# Mutating a minibinder against a Streptomyces SCP domain-containing protein

The target is an SCP domain-containing protein from Streptomyces.

Target sequence: MRGDTVPQKTLLPACAQGRFDERQSFAALAVRTGADWHDTVIKTIQKNPALRQVDRSELRDSLLEVSPAQAMDLAGLISVGSLLYGPRESLRRPDMERDACLRDILESAGSGARFYTNHGHAEDGEAADFLASSFHSNTLVGTTVDVCLIGVSNENVLVLWRFEDG

Starting binder sequence: QSNRMKLINALIQLIKVLKAIVRALKEEIIERVPDEEKAEELVKEIRKEYREIEKVLFEILQKLIEEEREKER

A model of the two together, with the target as the first chain:
Amino acid sequence: MRGDTVPQKTLLPACAQGRFDERQSFAALAVRTGADWHDTVIKTIQKNPALRQVDRSELRDSLLEVSPAQAMDLAGLISVGSLLYGPRESLRRPDMERDACLRDILESAGSGARFYTNHGHAEDGEAADFLASSFHSNTLVGTTVDVCLIGVSNENVLVLWRFEDG
Amino acid sequence: QSNRMKLINALIQLIKVLKAIVRALKEEIIERVPDEEKAEELVKEIRKEYREIEKVLFEILQKLIEEEREKER
Repeated sequence: MRGDTVPQKTLLPACAQGRFDERQSFAALAVRTGADWHDTVIKTIQKNPALRQVDRSELRDSLLEVSPAQAMDLAGLISVGSLLYGPRESLRRPDMERDACLRDILESAGSGARFYTNHGHAEDGEAADFLASSFHSNTLVGTTVDVCLIGVSNENVLVLWRFEDG
Repeated sequence: QSNRMKLINALIQLIKVLKAIVRALKEEIIERVPDEEKAEELVKEIRKEYREIEKVLFEILQKLIEEEREKER
């Protein structure tokens, strides 16, 4: 079995430390172990009490693909304090250290990774603006709101998830 | 606590209660509807209806939060 010398589930870049408070968020990088990456997502989130209840069928039905640039916006949104209360427009300002870290995190998903989210604006396609003041989530957990970003390649599945009661 | 804050908190609780109700309805359908294809169709329809309600509630909630912040500066 090639590639089993290093555990893959904790290989996020070091800069990710402290960016995802585990009380209200979850971040993990997992080795993809089958053809259906939704199974990898479900297995990866089992260790988080807030995410254990996510239904596989609902996950598949609620996720829509986004561009890498849109994924950067979502990663920023997920890493910042509050989905309901946070100043989303502040993420539009460049922040070189933050932006470099978020890019490294997204790149950890692997070469050619595709990105998916349950954020409701994903239905707007290329026009979607995830930093807009209006907000909609096709929520997947029992908290008031949640937003995930899933990055998938042949090698890995990246899971970023924020979940809040308000 | 202001009346707007009471409404914000009530809407947060309403969303959570509705999610619990939707989950219970989906479980009841799966248990009691013997035709698995029909059960799946009913569950998808309930989820679709809930998504429309959820969207409206989030729009209202976020508008109230924005107004409360502008008042409190």

All structures and binding effects described here are computed, not measured.

## Trial 1: K26R, E54N, Q62F

In the starting binder, Lys26 on helix 1 forms a salt bridge with target Glu58. On helix 2, Glu54 hydrogen-bonds to target Thr139 and Gln62 rests against target Phe135. Does the K26R, E54N, Q62F variant bind better or worse?

Prediction: Better, and it becomes the parent for further mutations. Arg26 pairs with target Asp55, Asn54 hydrogen-bonds to the backbone of target Ser137, and Phe62 lies against target Leu84, Ser134 and Phe135. An aromatic ring plausibly suits that largely nonpolar patch, though no single mutation can be credited.

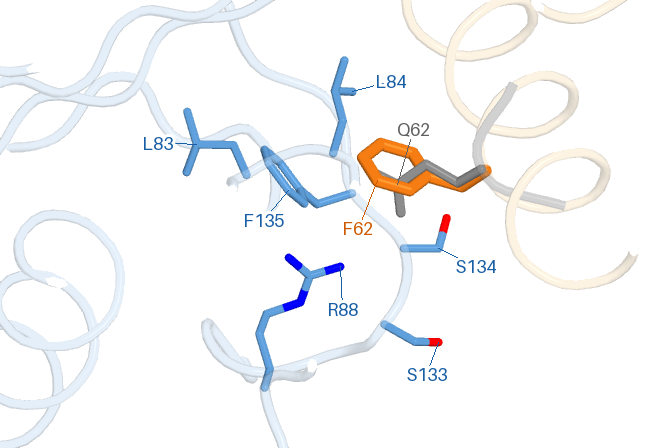
Q62F beside target Leu84, Ser134 and Phe135, with the old side chain gray, the new one orange and target residues blue. Dashes in these pictures mark polar contacts in a single prediction; the discussion ignores those that don't recur across predictions.

## Trial 2: K63A

Binder Lys63, on helix 2, has no lasting contact with the target. Does K63A show enhanced affinity over the parent?

Prediction: No, comparable, so the parent stays. Ala63 makes no contact either, which probably explains why the lysine is dispensable.

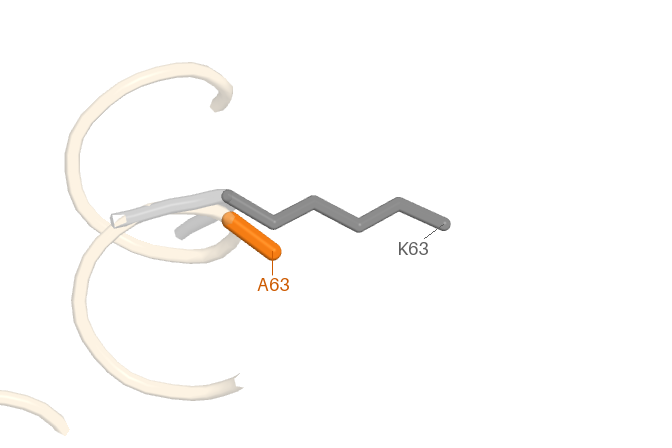
K63A, with no target residue near enough to draw.

## Trial 3: I8Y, K19E, R23E

On binder helix 1, Ile8 grazes target Tyr85, Lys19 binds target Glu58 and the Thr139 backbone, and Arg23 hydrogen-bonds to the backbone of target Leu140. How does I8Y, K19E, R23E stack up against the parent?

Prediction: Far behind it. No reliable binding pose emerges, so new contacts cannot be described. Glutamates would likely be repelled by target Glu58 and cannot donate hydrogen bonds to backbone carbonyls, although Tyr8 may also contribute.

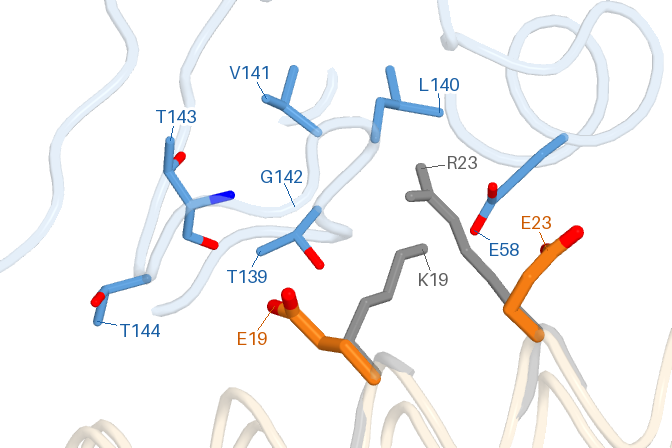
K19E and R23E overlaid on the parent's pose, near target Glu58 and the Thr139 to Thr144 stretch.

## Trial 4: R23I, L61F, F62M

Binder Arg23 bonds to the target's Leu140 backbone, Leu61 on helix 2 brushes target Leu84, and Phe62 covers target Leu84, Ser134 and Phe135. What is the effect of R23I, L61F, F62M on binding?

Prediction: Negative. Ile23 loses touch with the target. Phe61 packs against target Leu84, while Met62 retains only Ser134 and Phe135. The added ring apparently fails to make up for the lost hydrogen bond and the ring removed next door.

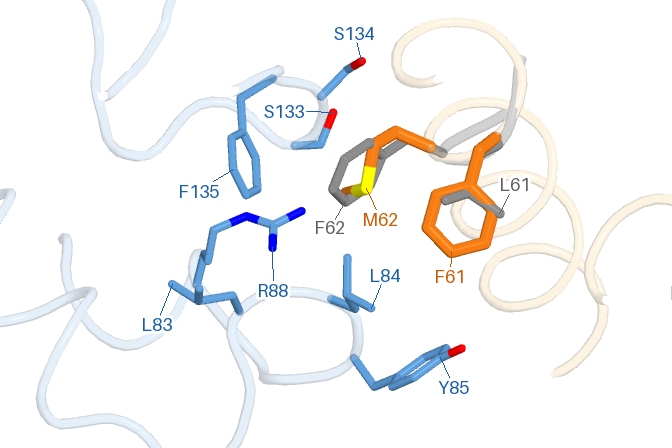
F62M and L61F near target Leu84, Tyr85, Ser134 and Phe135.

## Trial 5: V22Y

Binder Val22, on helix 1, makes no consistent target contact. What is the expected affinity change for V22Y?

Prediction: An increase, and this variant becomes the parent. Tyr22 hydrogen-bonds to target Glu58. Binder Lys19 meanwhile gives up Glu58 and engages the target's Thr139 side chain and Val141 backbone. The gain probably comes from tyrosine reaching a surface that valine cannot, perhaps helped by that rearrangement.

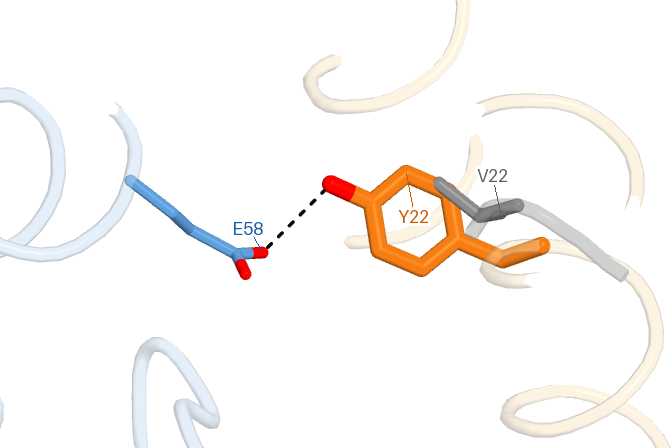
V22Y beside target Glu58.

## Trial 6: K19A, Y22T, F58A

Binder Lys19 hydrogen-bonds to target Thr139 and the backbone of Val141 and Thr143, and Tyr22 bonds to target Glu58. Binder Phe58, on helix 2, sits against target His136, Thr144 and Val145. Would you expect K19A, Y22T, F58A to destabilise the complex?

Prediction: Yes, the complex is likely much less stable. Ala19 touches only target Gly142, Ala58 only target His136, and Thr22 nothing. The shorter side chains presumably sacrifice both hydrogen bonding and buried surface.

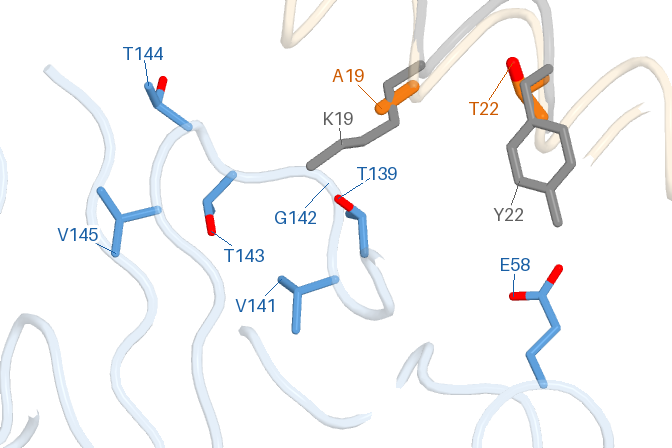
K19A and Y22T near target Glu58, Thr139, Val141 and Gly142.

## Trial 7: K19R

Binder Lys19 donates hydrogen bonds to the target loop running from Thr139 to Thr143. Does K19R bind better or worse than the parent?

Prediction: Neither, it is about the same, and Lys19 stays. Arg19 bonds to the backbone of target Val141, Thr143 and Thr144, suggesting that either long, positive donor suits this loop. Binder Tyr22 and Arg26 lose their bonds to target Glu58, but binder Arg23 gains one, perhaps compensating.

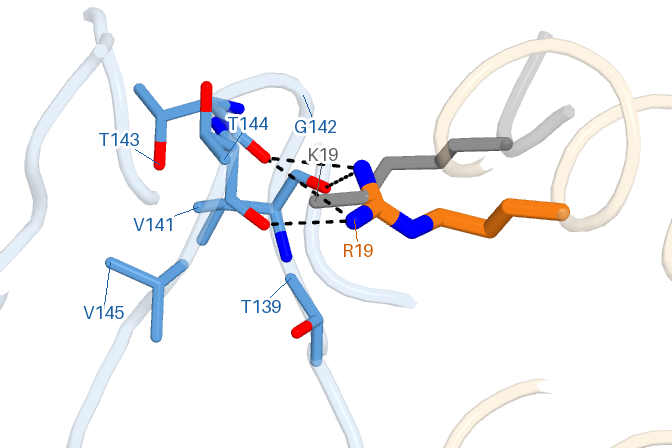
K19R against target Thr139, Val141, Thr143 and Thr144.

## Trial 8: K16R

Binder Lys16, on helix 1, forms a salt bridge with target Asp165. Does K16R show enhanced affinity over the parent?

Prediction: No, comparable, and it is not kept. Arg16 lies against target Asp165 without the salt bridge. Either the retained positive charge suffices or that bridge contributes little.

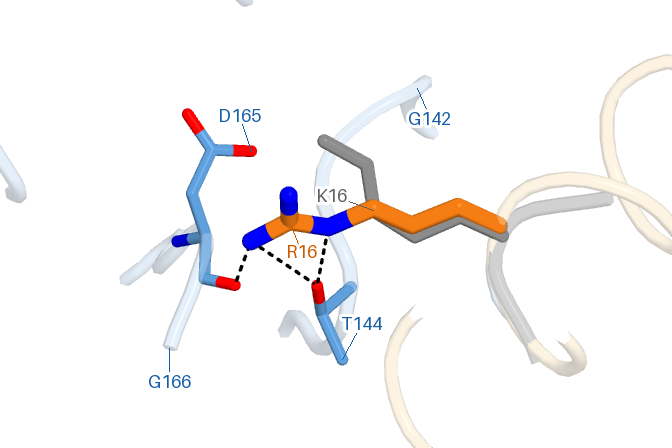
K16R near target Thr144, Asp165 and Gly166.

## Trial 9: K16Q, R26M, F58W, L61I

Binder Lys16 and Arg26 pair with target Asp165 and Glu58, respectively. Binder Phe58 contacts target His136, Thr144 and Val145, while Leu61 skims target Leu84. How does K16Q, R26M, F58W, L61I compare with the parent on binding?

Prediction: Far behind it. Gln16 hydrogen-bonds to target Thr144 and Asp165, and Trp58 additionally reaches target Leu84, but Met26 and Ile61 make no lasting contact. Binder Lys19 and Tyr22 also lose hydrogen bonds. Lost charge pairing may be responsible, or tryptophan's bulk may disturb the fit.

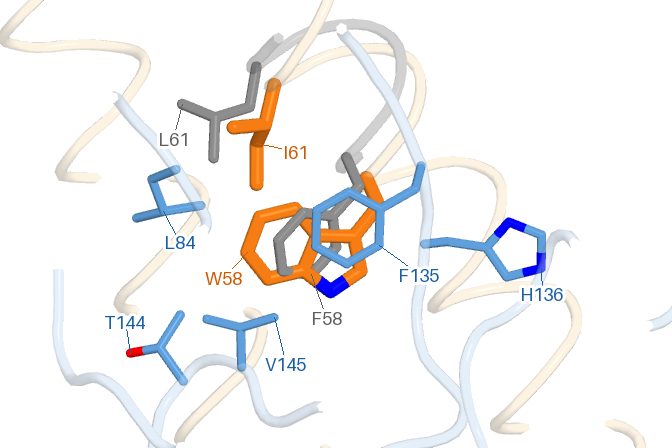
F58W and L61I near target Leu84, His136, Thr144 and Val145.

## Trial 10: I21L

Binder Ile21, on helix 1, does not engage the target. What is the effect of I21L on binding?

Prediction: Neutral. Leu21 also stays clear of the target, so this conservative swap probably leaves the interface undisturbed. The parent keeps Ile21.

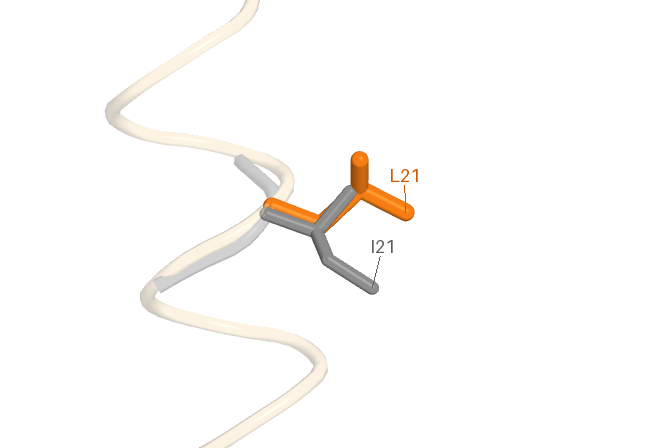
I21L, with no target residue within drawing distance.

## Trial 11: K16S, R47T, L61I

Binder Arg47, on helix 2, forms salt bridges with target Glu58 and Asp61. Binder Lys16 pairs with target Asp165, and Leu61 lightly touches target Leu84. What is the expected affinity change for K16S, R47T, L61I?

Prediction: A large decrease. None of the new residues holds a target contact, and binder Tyr22 and Arg26 let go of target Glu58. Removing positive charge opposite the acidic target helix is a likely cause, though R47T is not tested alone.

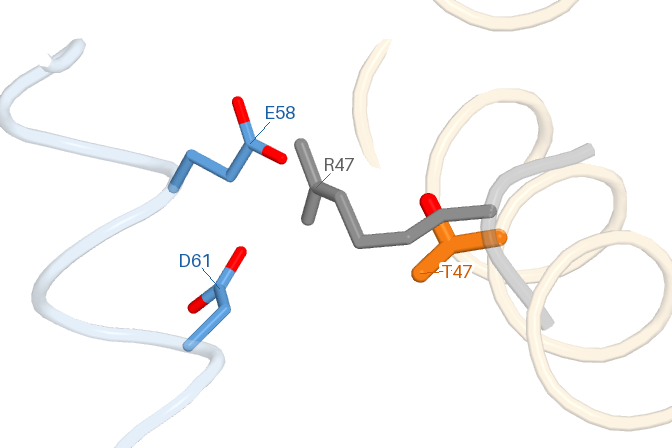
R47T opposite target Glu58 and Asp61.

## Trial 12: K19I, R26H, R47P, R69Q

Binder Lys19 bonds to the target's Thr139 loop, Arg26 to target Glu58, and Arg47 to target Glu58 and Asp61. Binder Arg69, late in helix 2, bonds to the backbone of target Tyr85. Would you expect K19I, R26H, R47P, R69Q to destabilise the complex?

Prediction: Yes, probably severely. Gln69 preserves its hydrogen bond, but Ile19 and His26 merely rest against the target, and Pro47 loses contact. Binder Arg51 also loses its bonds to target Asp61 and Ser62. The polar network appears to unravel, and proline may distort helix 2.

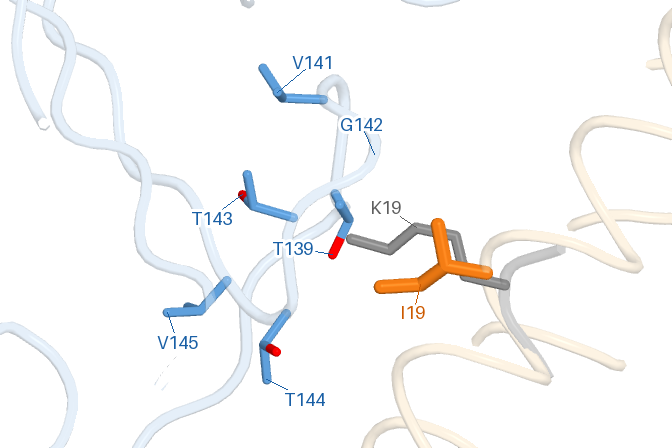
K19I near target Thr139, Gly142 and Thr144.

## Trial 13: I12S, I15Y, Y50V, F62L

On binder helix 1, Ile12 contacts target Gly166 and Ile15 grazes target Thr144. On helix 2, Tyr50 leans on target Thr139 and Phe62 covers target Leu84, Ser134 and Phe135. Does I12S, I15Y, Y50V, F62L bind better or worse than the parent?

Prediction: Much worse. Ser12 and Tyr15 both meet target Thr144, but Val50 loses contact and Leu62 no longer reaches target Phe135. Binder Lys19 shifts toward target Glu58. Reduced nonpolar packing is a plausible cause, though it cannot be pinned on one position.

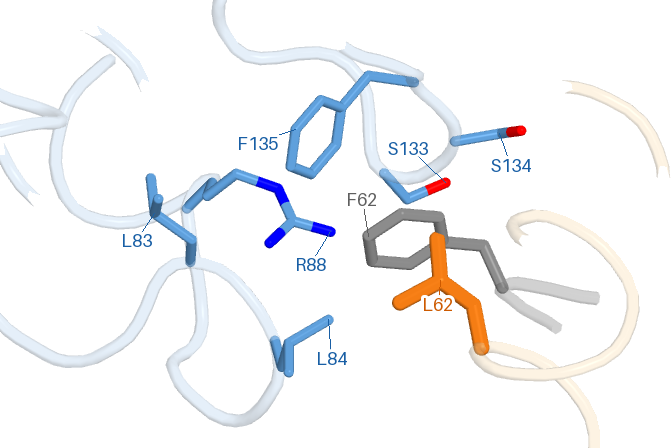
F62L near target Leu84, Ser134 and Phe135.

## Trial 14: I15S

Binder Ile15 has only a glancing contact with target Thr144. Does I15S show enhanced affinity over the parent?

Prediction: No, comparable, so the parent is unchanged. Ser15 touches target Thr144 just as lightly, suggesting this position contributes little. Binder Lys19's hydrogen bond to target Thr139 and Tyr50's packing there disappear without evident cost.

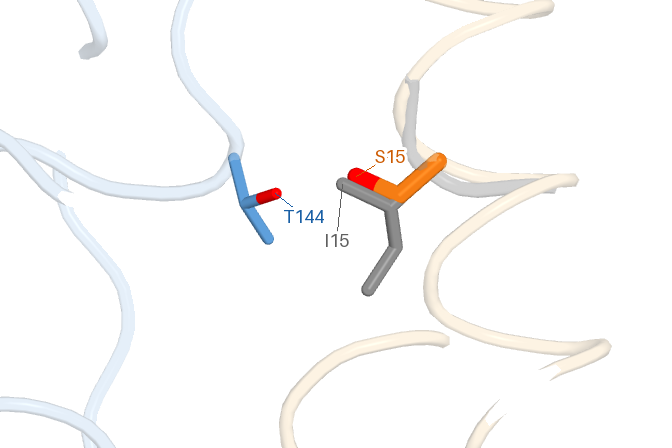
I15S beside target Thr144.

## Trial 15: K19L, K55Q, F62I, R69L

Binder Lys19 bonds to the target's Thr139 loop, and Lys55 on helix 2 rests on target His136. Binder Phe62 covers the target's Leu84 and Phe135 patch, and Arg69 bonds to the target's Tyr85 backbone. How does K19L, K55Q, F62I, R69L stack up against the parent on binding?

Prediction: Far behind it. Gln55 still meets target His136, but Ile62 retains only target Phe135, and Leu19 and Leu69 hardly reach the target. Leucine side chains cannot hydrogen-bond, which probably compounds the loss of the ring at binder position 62.

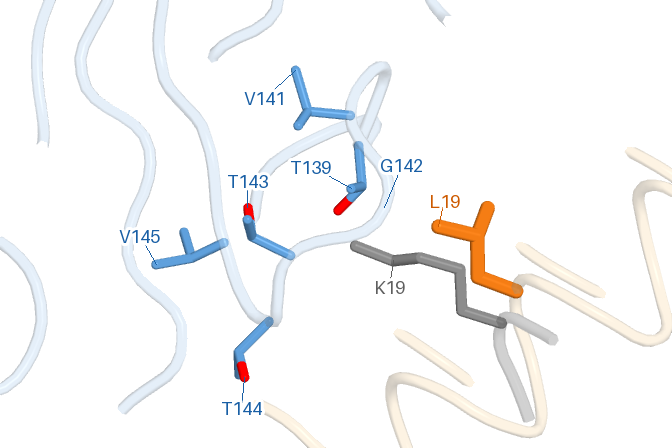
K19L near target Thr139, Val141 and Gly142.

## Trial 16: R26A, R47D, R51F, F62S

Binder Arg26 and Arg47 pair with target Glu58, and Arg47 also with target Asp61. Binder Arg51, on helix 2, bonds to target Asp61 and Ser62, while Phe62 covers the target's Leu84 and Phe135 patch. What is the effect of R26A, R47D, R51F, F62S on binding?

Prediction: Strongly negative. Ala26 and Asp47 lose contact, and Phe51 lies against target Glu123 and Asn138. The binder's new Ser62 bonds to the target's Phe135 backbone but leaves Leu84. Stripping arginines and adding an acid opposite an acidic surface likely hurts, as may losing the ring.

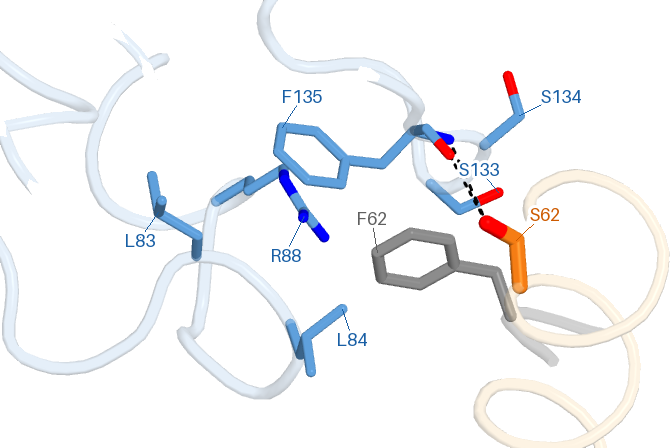
F62S near target Leu84, Ser134 and Phe135.

## Trial 17: K16R, K19R, I30R, F58M

Binder Lys16 pairs with target Asp165, Lys19 bonds to the target's Thr139 loop, and Ile30 on helix 1 has no stable contact. Binder Phe58 sits on target His136, Thr144 and Val145. What is the expected affinity change for K16R, K19R, I30R, F58M?

Prediction: An increase, and the mutations are kept. Arg30 adds a salt bridge to target Asp55, and Arg16 maintains the one to target Asp165. Arg19 engages both target Glu58 and the backbone of Thr139, Leu140 and Val141. Met58 stays on target His136 and Val145. Since K16R and K19R are each neutral alone, the gain presumably involves I30R, F58M or the combination.

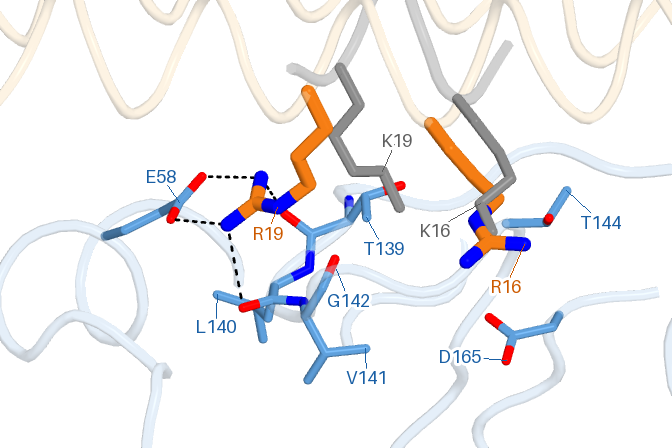
K19R and K16R near target Glu58, Thr139, Leu140, Val141 and Asp165.

## The resulting design

The best design overall comes from trial 17 and carries K16R, K19R, V22Y, K26R, I30R, E54N, F58M and Q62F. It is predicted to bind far better than the starting binder, with a confidently modelled interface.

Final binder sequence: QSNRMKLINALIQLIRVLRAIYRALREEIRERVPDEEKAEELVKEIRKEYREINKVLMEILFKLIEEEREKER

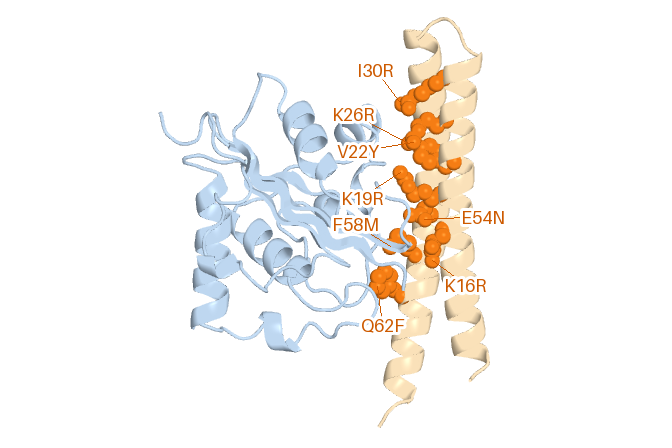
The whole final complex, with the target pale blue, the binder pale orange and side chains that differ from the start as orange spheres.

## What this target wants from a binder

The predictions favor long, positive side chains facing the target's acidic Asp55, Glu58 and Asp61, supplied here by arginines at binder positions 26, 30, 47 and 51. Binder position 19 suits lysine or arginine, which can donate hydrogen bonds to the target's Thr139 loop, and either also serves at position 16, opposite target Asp165. Tyrosine at binder position 22 is the only predicted gain traced to a single mutation. In the final model it packs against target Glu58, so its reach may matter more than its hydrogen bond.

Along binder helix 2, the models favor phenylalanine at 62 against target Leu83, Leu84, Ser134 and Phe135, and methionine or phenylalanine at 58 against target His136 and Val145. Binder Asn54, Lys55, Ile65 and Arg69 add contacts with target Thr139, His136, Leu84 and Tyr85. Binder positions 15, 21 and 63 tolerate the single mutations tried.

The predictions argue against acidic or nonpolar replacements for the binder's charged contacts, against alanine or tryptophan at 58, and against giving up the ring at 62. These warnings all come from combined mutations, so each position's share remains uncertain.